Client: The target is 4-vinyl reductase 4VR from Hippea: MDKKLKEVCLDVDTECVLSHICYRYAAMVMSGLVEALEYFGGKQGTKVLRRILAKRIPMEMMEAMEVDPSLLKKFTKEDISKLLPEMIKSKGGPDLSIDMLSDGQIKFTLNECHFLPYSKSKGFCNITAGLMLGFAQMLSGKPMDIEEIQTIAKGGENCVFIAKPKF

The starting nanobody is: QVQLQESGGGLVQAGGSLRLSCAASGNISFIDTVGWYRQAPGKEREFVAGIEDIERYYADSVKGRFTISRDNAKNTVYLQMNSLKPEDTAVYYCAADDDTDDKYYWGQGTQVTVSS

A model of the two together, with the target as the first chain:
Amino acid sequence: MDKKLKEVCLDVDTECVLSHICYRYAAMVMSGLVEALEYFGGKQGTKVLRRILAKRIPMEMMEAMEVDPSLLKKFTKEDISKLLPEMIKSKGGPDLSIDMLSDGQIKFTLNECHFLPYSKSKGFCNITAGLMLGFAQMLSGKPMDIEEIQTIAKGGENCVFIAKPKF
Amino acid sequence: QVQLQESGGGLVQAGGSLRLSCAASGNISFIDTVGWYRQAPGKEREFVAGIEDIERYYADSVKGRFTISRDNAKNTVYLQMNSLKPEDTAVYYCAADDDTDDKYYWGQGTQVTVSS
Repeated sequence: MDKKLKEVCLDVDTECVLSHICYRYAAMVMSGLVEALEYFGGKQGTKVLRRILAKRIPMEMMEAMEVDPSLLKKFTKEDISKLLPEMIKSKGGPDLSIDMLSDGQIKFTLNECHFLPYSKSKGFCNITAGLMLGFAQMLSGKPMDIEEIQTIAKGGENCVFIAKPKF
Repeated sequence: QVQLQESGGGLVQAGGSLRLSCAASGNISFIDTVGWYRQAPGKEREFVAGIEDIERYYADSVKGRFTISRDNAKNTVYLQMNSLKPEDTAVYYCAADDDTDDKYYWGQGTQVTVSS
């Protein structure tokens, strides 16, 4: 479903309150769908979900942040790994850090979870993992896998994901 | 399970072209990601190109010279290598990701030699 936050919510005049209600509703539905996917599809189901999100969401987020993708071609991947978290934070996104490791792995650390105020479902961790996987593939220029190390929703101090090359 | 067979390697002069093929057989319904690696003598194996669904990935060293493609009717992935350089001399391996676990499947490799 191609949707903007405005298209999911009702009228502009009550937009702030209604957008919170719409976000909670969307979070509940997404959590339920992810849980159903895990129940019926197991590990394969969540792997496919993360792959689908990795292909779609980073591009849509770059458009939403009004960032010209061609500008990123002028920077090294190390520079982009430092700029991307700042751009995300400047647009109201979570506190993210990206560490490019010497063995080709990429470590993502998020010190807050913007889903927790609206949903206690652990299913959102798969959505975050898919987004981090998408950034990892953009930064590395090759197919990657993503591993969830710990998350705030599951009792961690922060959220940590490690991406590594598939091959 | 999954078997991968590379073909199309050989000896070619610098500036020339080769097309490698990676044919997949066995239980291939769950293979979405296929990649090419290469290993030159005395060096570590390195990523060359990959295809995941419709997305294509290339190492910087081959970008613009190599093209990866897939023929789903033949269950075959191709690597078109143009403007070959002596530095491209290596054994080229194809690999596939099995979405049912974390195992990768590898072919036996095909030698590409680029003479100056």

Consultant: All structures and binding effects here are computed predictions, with nothing measured experimentally.

Client: Numbering sequentially along each chain, would Thr33→Ser with Tyr57→His likely compromise the binder's hold?

Consultant: Yes, the predicted hold weakens. The binder's Thr33, in CDR1, rests against target Pro143, Lys166 and Phe167. Its Tyr57, in CDR2, hydrogen-bonds to target Gln137 and covers Gly141, Lys142 and Pro143. Smaller side chains may fill these sites less well, but the mutant has no reliable pose, and neither edit can be singled out. The start remains the incumbent.

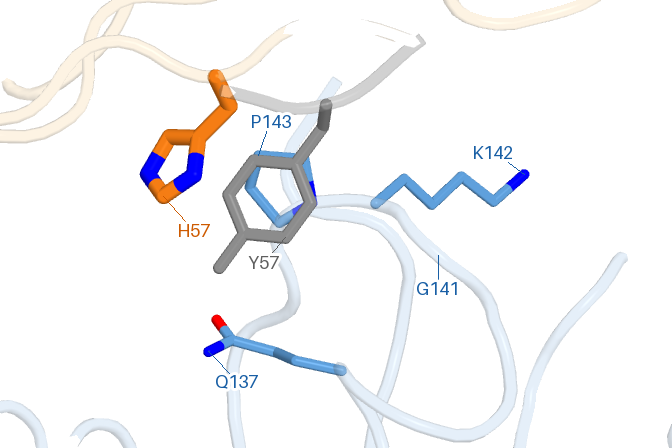
Tyr57→His is shown with the old side chain gray, the new one orange, and target Gln137, Gly141, Lys142 and Pro143 blue. These views use one predicted model apiece and draw its polar contacts as dashes; the discussion ignores those that don't recur across predictions.

Client: We are deciding what to keep, so should Asp32→Leu with Tyr57→His bind worse than the incumbent?

Consultant: Yes, it is predicted to bind worse. Leucine cannot form the salt bridges that CDR1's Asp32 makes with target Arg51 and Lys55. Again the pose is uncertain. Histidine is common to both mutants, which makes it a suspect without isolating it.

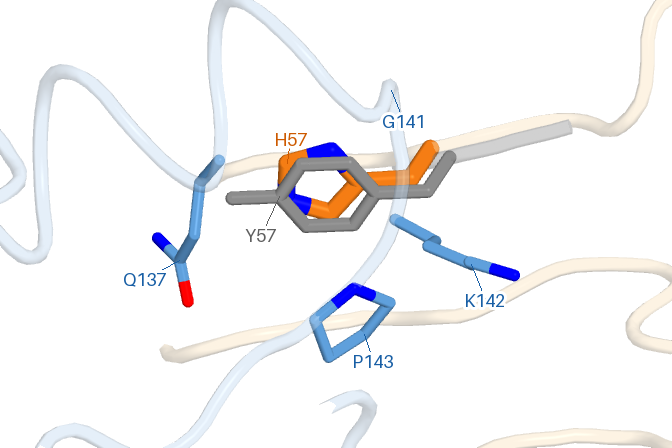
Tyr57→His appears beside target Gln137, Gly141, Lys142 and Pro143.

Client: Does Glu52→Asn with Asp102→Ser sacrifice binding strength?

Consultant: No, predicted strength is about the same, and the incumbent stays. Binder position 52, in CDR2, loses its salt bridge to target Lys166 and its contact with Arg51. In CDR3, positions 102 and 97 lose their bridges to target Lys43 and Lys47, respectively. Binder Ile54 newly touches target Lys55, but the contacts don't explain why these losses cost so little.

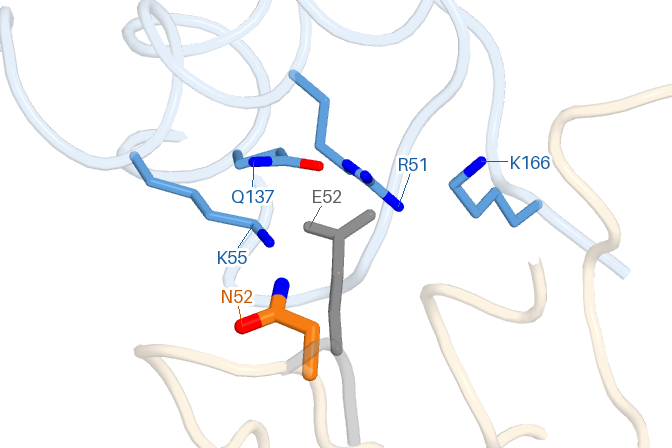
Glu52→Asn appears with target Arg51, Lys55, Gln137 and Lys166.

Client: Would Asp32→His disrupt binding?

Consultant: No, it enhances predicted binding and is carried forward. Histidine still lies against target Arg51, though the aspartate's salt bridges disappear. New ones form from binder Glu52 to target Lys55 and from binder Asp53 to target Arg51, so CDR2's acids may be better placed to serve this basic helix.

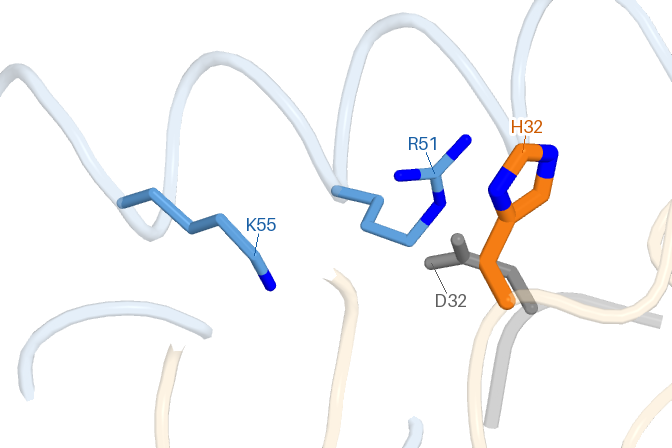
Asp32→His appears beside target Arg51 and Lys55.

Client: Would Arg56→Thr, Tyr57→Phe and Asp97→Phe together loosen the hold?

Consultant: Yes, the modelled hold loosens, so none is kept. Binder position 56 makes no lasting contact either way, while Phe57 keeps the ring's packing but loses the hydrogen bond to target Gln137. In CDR3, Phe97 gives up salt bridges to target Lys47 and Lys166. That lost charge is a plausible cause, though this mutant cannot separate the edits.

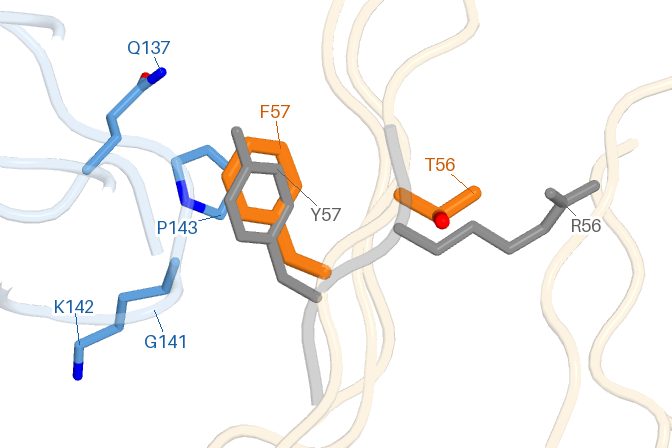
Tyr57→Phe and Arg56→Thr appear with target Gln137, Gly141, Lys142 and Pro143.

Client: Should the mutant with Thr33→Asn and Asp102→Lys bind worse than the incumbent?

Consultant: Yes, far worse by prediction. In the incumbent, Thr33 hydrogen-bonds to target Lys166 and nestles against Pro143 and Phe167, while binder Asp102 pairs with target Lys43. Asparagine may fit badly, and lysine would bring like charges together. With no dependable pose for the mutant, both explanations are conjecture.

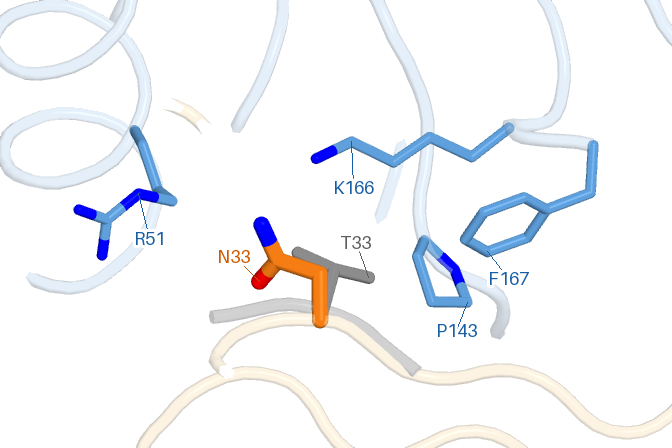
Thr33→Asn, laid onto the earlier design's pose, appears with target Arg51, Pro143, Lys166 and Phe167.

Client: Does combining Glu55→Gln, Tyr57→Phe and Thr100→Asp sacrifice strength?

Consultant: No, computed strength improves, and this becomes the incumbent. In CDR2, Gln55 only grazes the target's Lys55 and Gln137, Phe57 keeps its packing without the hydroxyl, and Glu52 lets go of target Lys55. In CDR3, position 100 moves its backbone hydrogen bond from target Gln44 to Lys43. Target Lys47 gains a backbone hydrogen bond with binder Asp99 and a salt bridge with binder Asp102. A more acidic loop may suit these lysines, but the credit belongs to the combination.

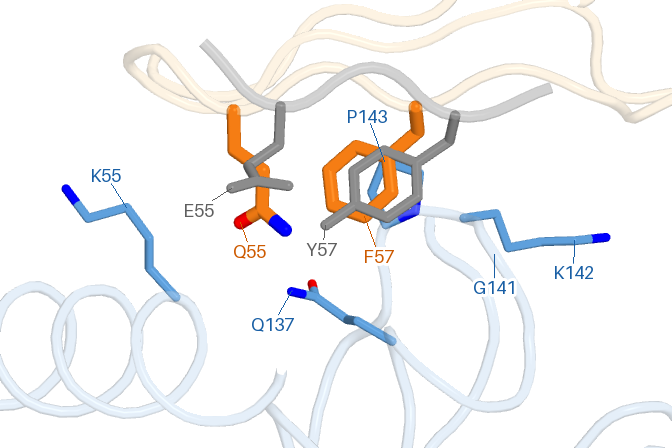
Tyr57→Phe and Glu55→Gln appear with target Lys55, Gln137, Gly141, Lys142 and Pro143.

Client: Would Ile54→Asp with Asp101→Thr disrupt binding?

Consultant: No, binding is expected to improve, and both edits are kept. CDR2's Ile54 hardly reaches target Lys55, whereas aspartate forms a salt bridge with it. Binder position 101, in CDR3, has no persistent contact before or after, so the new bridge is the likelier explanation, although it is not tested alone.

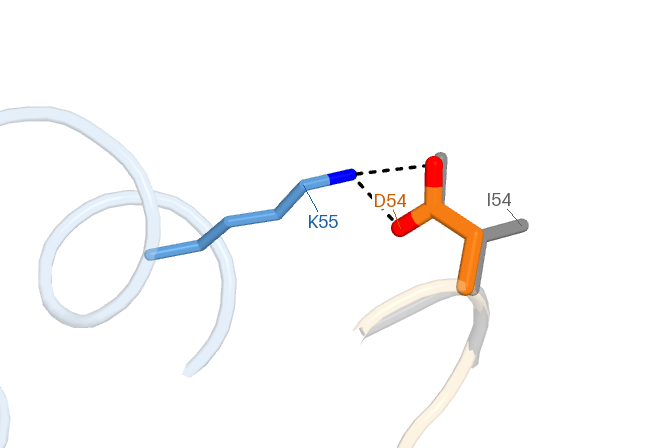
Ile54→Asp appears beside target Lys55.

Client: Would Ser29→Arg, Phe30→Tyr and Asp97→Phe compromise the hold?

Consultant: Yes, the predicted loss is large. In CDR1, position 29 stays clear of the target, and Tyr30 loses the contact phenylalanine makes with target Gln44. Binder Phe97 still touches target Lys166 and Phe167 but cannot form a salt bridge. Hydrogen bonds also vanish between binder Tyr37 and the target's Lys166 backbone, and between binder Tyr104 and target Asp145.

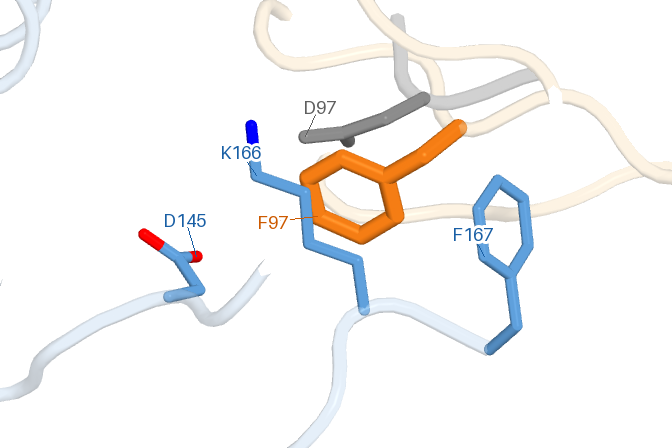
Asp97→Phe appears with target Asp145, Lys166 and Phe167.

Client: Should Phe30→Tyr alone bind worse than the incumbent?

Consultant: No, it is predicted to bind about the same, and is not adopted. Either ring leans on target Gln44, and the added hydroxyl finds no evident partner.

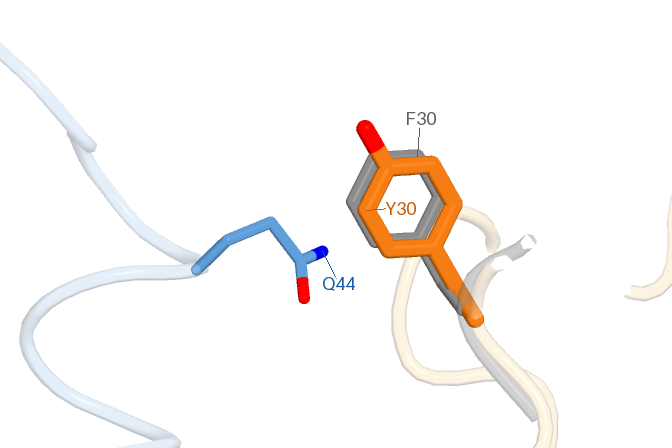
Phe30→Tyr appears beside target Gln44.

Client: Does Asp97→Phe alone sacrifice strength?

Consultant: Yes, predicted strength falls sharply. The edit removes an acid close to target Asp145, which might seem helpful, but also removes its salt bridge to target Lys166. Binder Tyr37 and Tyr104 lose the same hydrogen bonds as before, and binder Trp106 comes off target Phe167. Binder Asp99 picks up the lysine, apparently without making up the loss. The bulky ring probably unsettles this whole cluster.

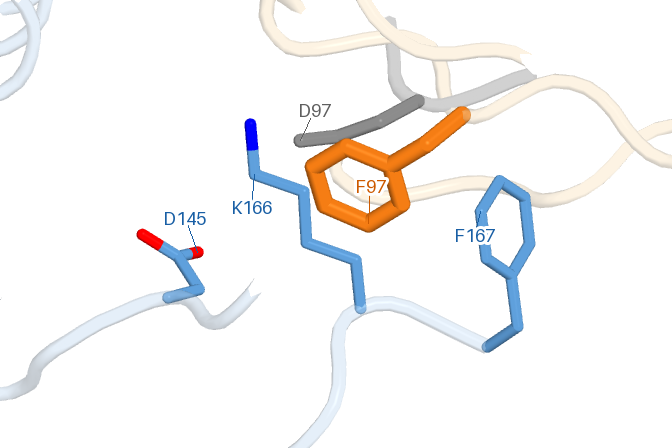
Asp97→Phe is shown among target Asp145, Lys166 and Phe167.

Client: Would Phe57→Leu disrupt binding?

Consultant: Yes, modelled binding weakens. Leucine still meets target Gly141, Lys142 and Pro143 but no longer reaches Gln137. A broad six-membered ring seems to span this patch better than a branched chain.

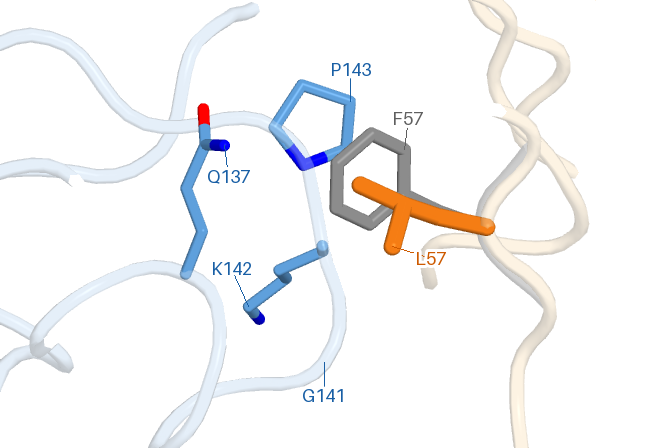
Phe57→Leu appears with target Gln137, Gly141, Lys142 and Pro143.

Client: Would Gly35→Glu compromise the hold?

Consultant: Yes, the predicted hold is far weaker. CDR1's Gly35 just brushes target Phe167. Glutamate presses against that ring and Pro143, while binder Thr33 and Asp97 lose contact with the ring and Tyr37 loses its hydrogen bond. Glycine probably leaves room for the target's phenylalanine, and a charged side chain crowds that space.

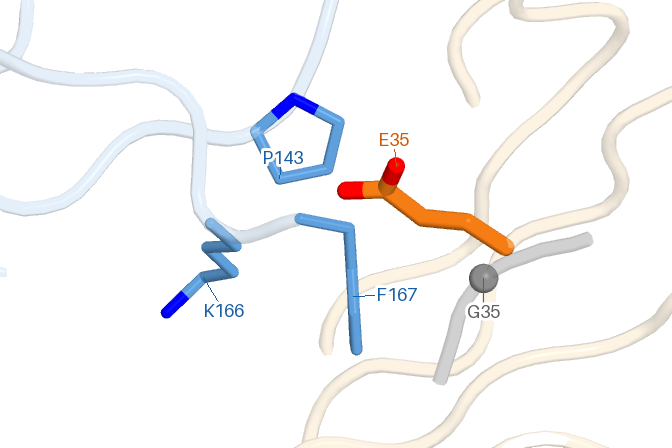
Gly35→Glu appears with target Pro143, Lys166 and Phe167.

Client: Should the Glu52→Lys mutant bind worse than the incumbent?

Consultant: Yes, the prediction is much worse. The salt bridge to target Lys166 becomes a meeting of positive charges. Lysine gains hydrogen bonds to target Gln137 and the Met144 backbone, but binder Phe30 and Asp99 lose contacts with target Gln44. Since neutral asparagine is tolerated in an earlier pair of edits, repulsion or lysine's length probably matters more than the missing bridge.

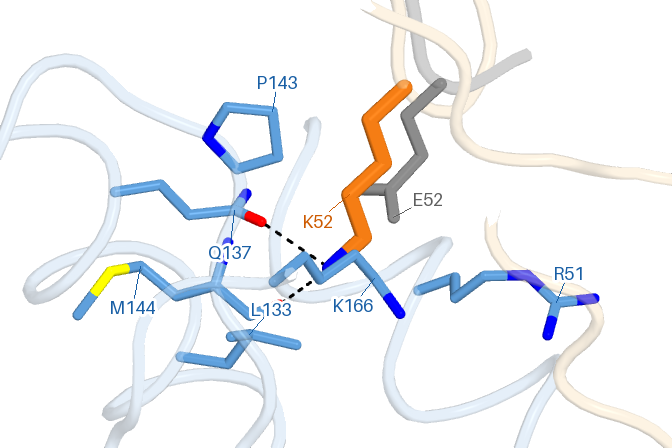
Glu52→Lys appears with target Arg51, Leu133, Gln137, Pro143, Met144 and Lys166.

Client: Does Phe30→Tyr with Asp97→Phe sacrifice strength?

Consultant: Yes, computed strength drops steeply. Binder Tyr30 leaves target Gln44, position 97 loses its bridge to target Lys166, and binder Tyr37 and Tyr104 again lose their hydrogen bonds. The single edits point to Asp97→Phe as the main cause.

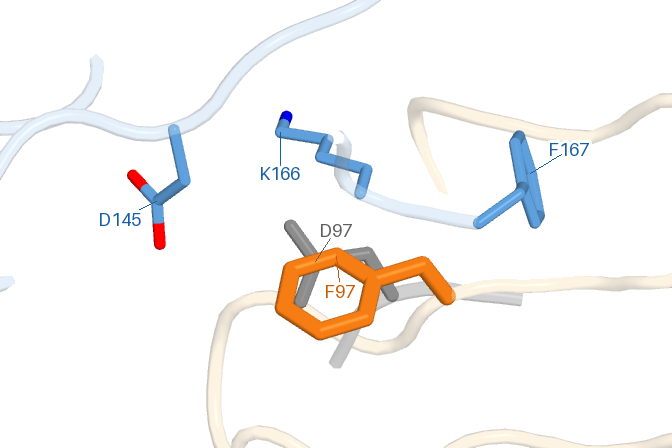
Asp97→Phe is drawn beside target Asp145, Lys166 and Phe167.

Client: Which design is best overall?

Consultant: The one carrying Asp32→His, Ile54→Asp, Glu55→Gln, Tyr57→Phe, Thr100→Asp and Asp101→Thr. It is predicted to bind far better than the start, with moderate confidence in its interface.

Its sequence is: QVQLQESGGGLVQAGGSLRLSCAASGNISFIHTVGWYRQAPGKEREFVAGIEDDQRFYADSVKGRFTISRDNAKNTVYLQMNSLKPEDTAVYYCAADDDDTDKYYWGQGTQVTVSS

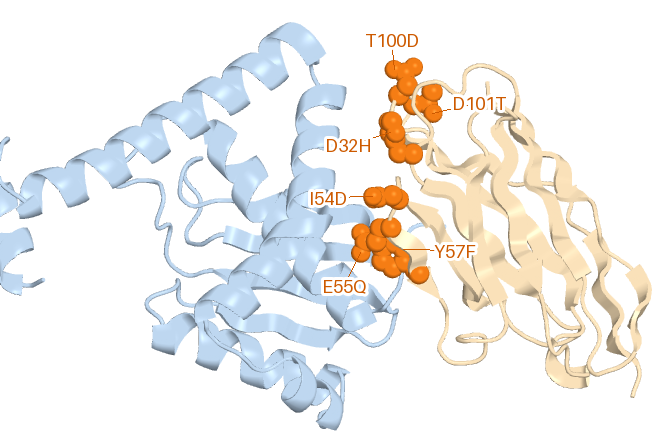
The final complex shows the target in pale blue and the binder in pale orange, with side chains that differ from the start as orange spheres.

Client: What does this target want from a binder?

Consultant: The predictions favor a close fit around target Lys166 and Phe167, built from binder Thr33, Ala95, Asp97 and Tyr104 with framework Tyr37 and Trp106, and with Gly35 leaving room. Nearby, target Lys142 and Pro143 suit the aromatic rings of binder Phe47 and Phe57.

They also favor acids facing the target's basic helical residues: binder Asp53 and Asp99 for Arg51, Asp54 for Lys55, and Asp102 for Lys43 and Lys47. Not every salt bridge helps, though, since histidine outdoes aspartate at binder position 32.

On the binder, they argue against phenylalanine at 97, glutamate at 35, lysine at 52 and, less strongly, leucine at 57. Replacing Thr33, or introducing Leu32, His57 or Lys102, also looks unfavorable, but that evidence comes only from combined edits.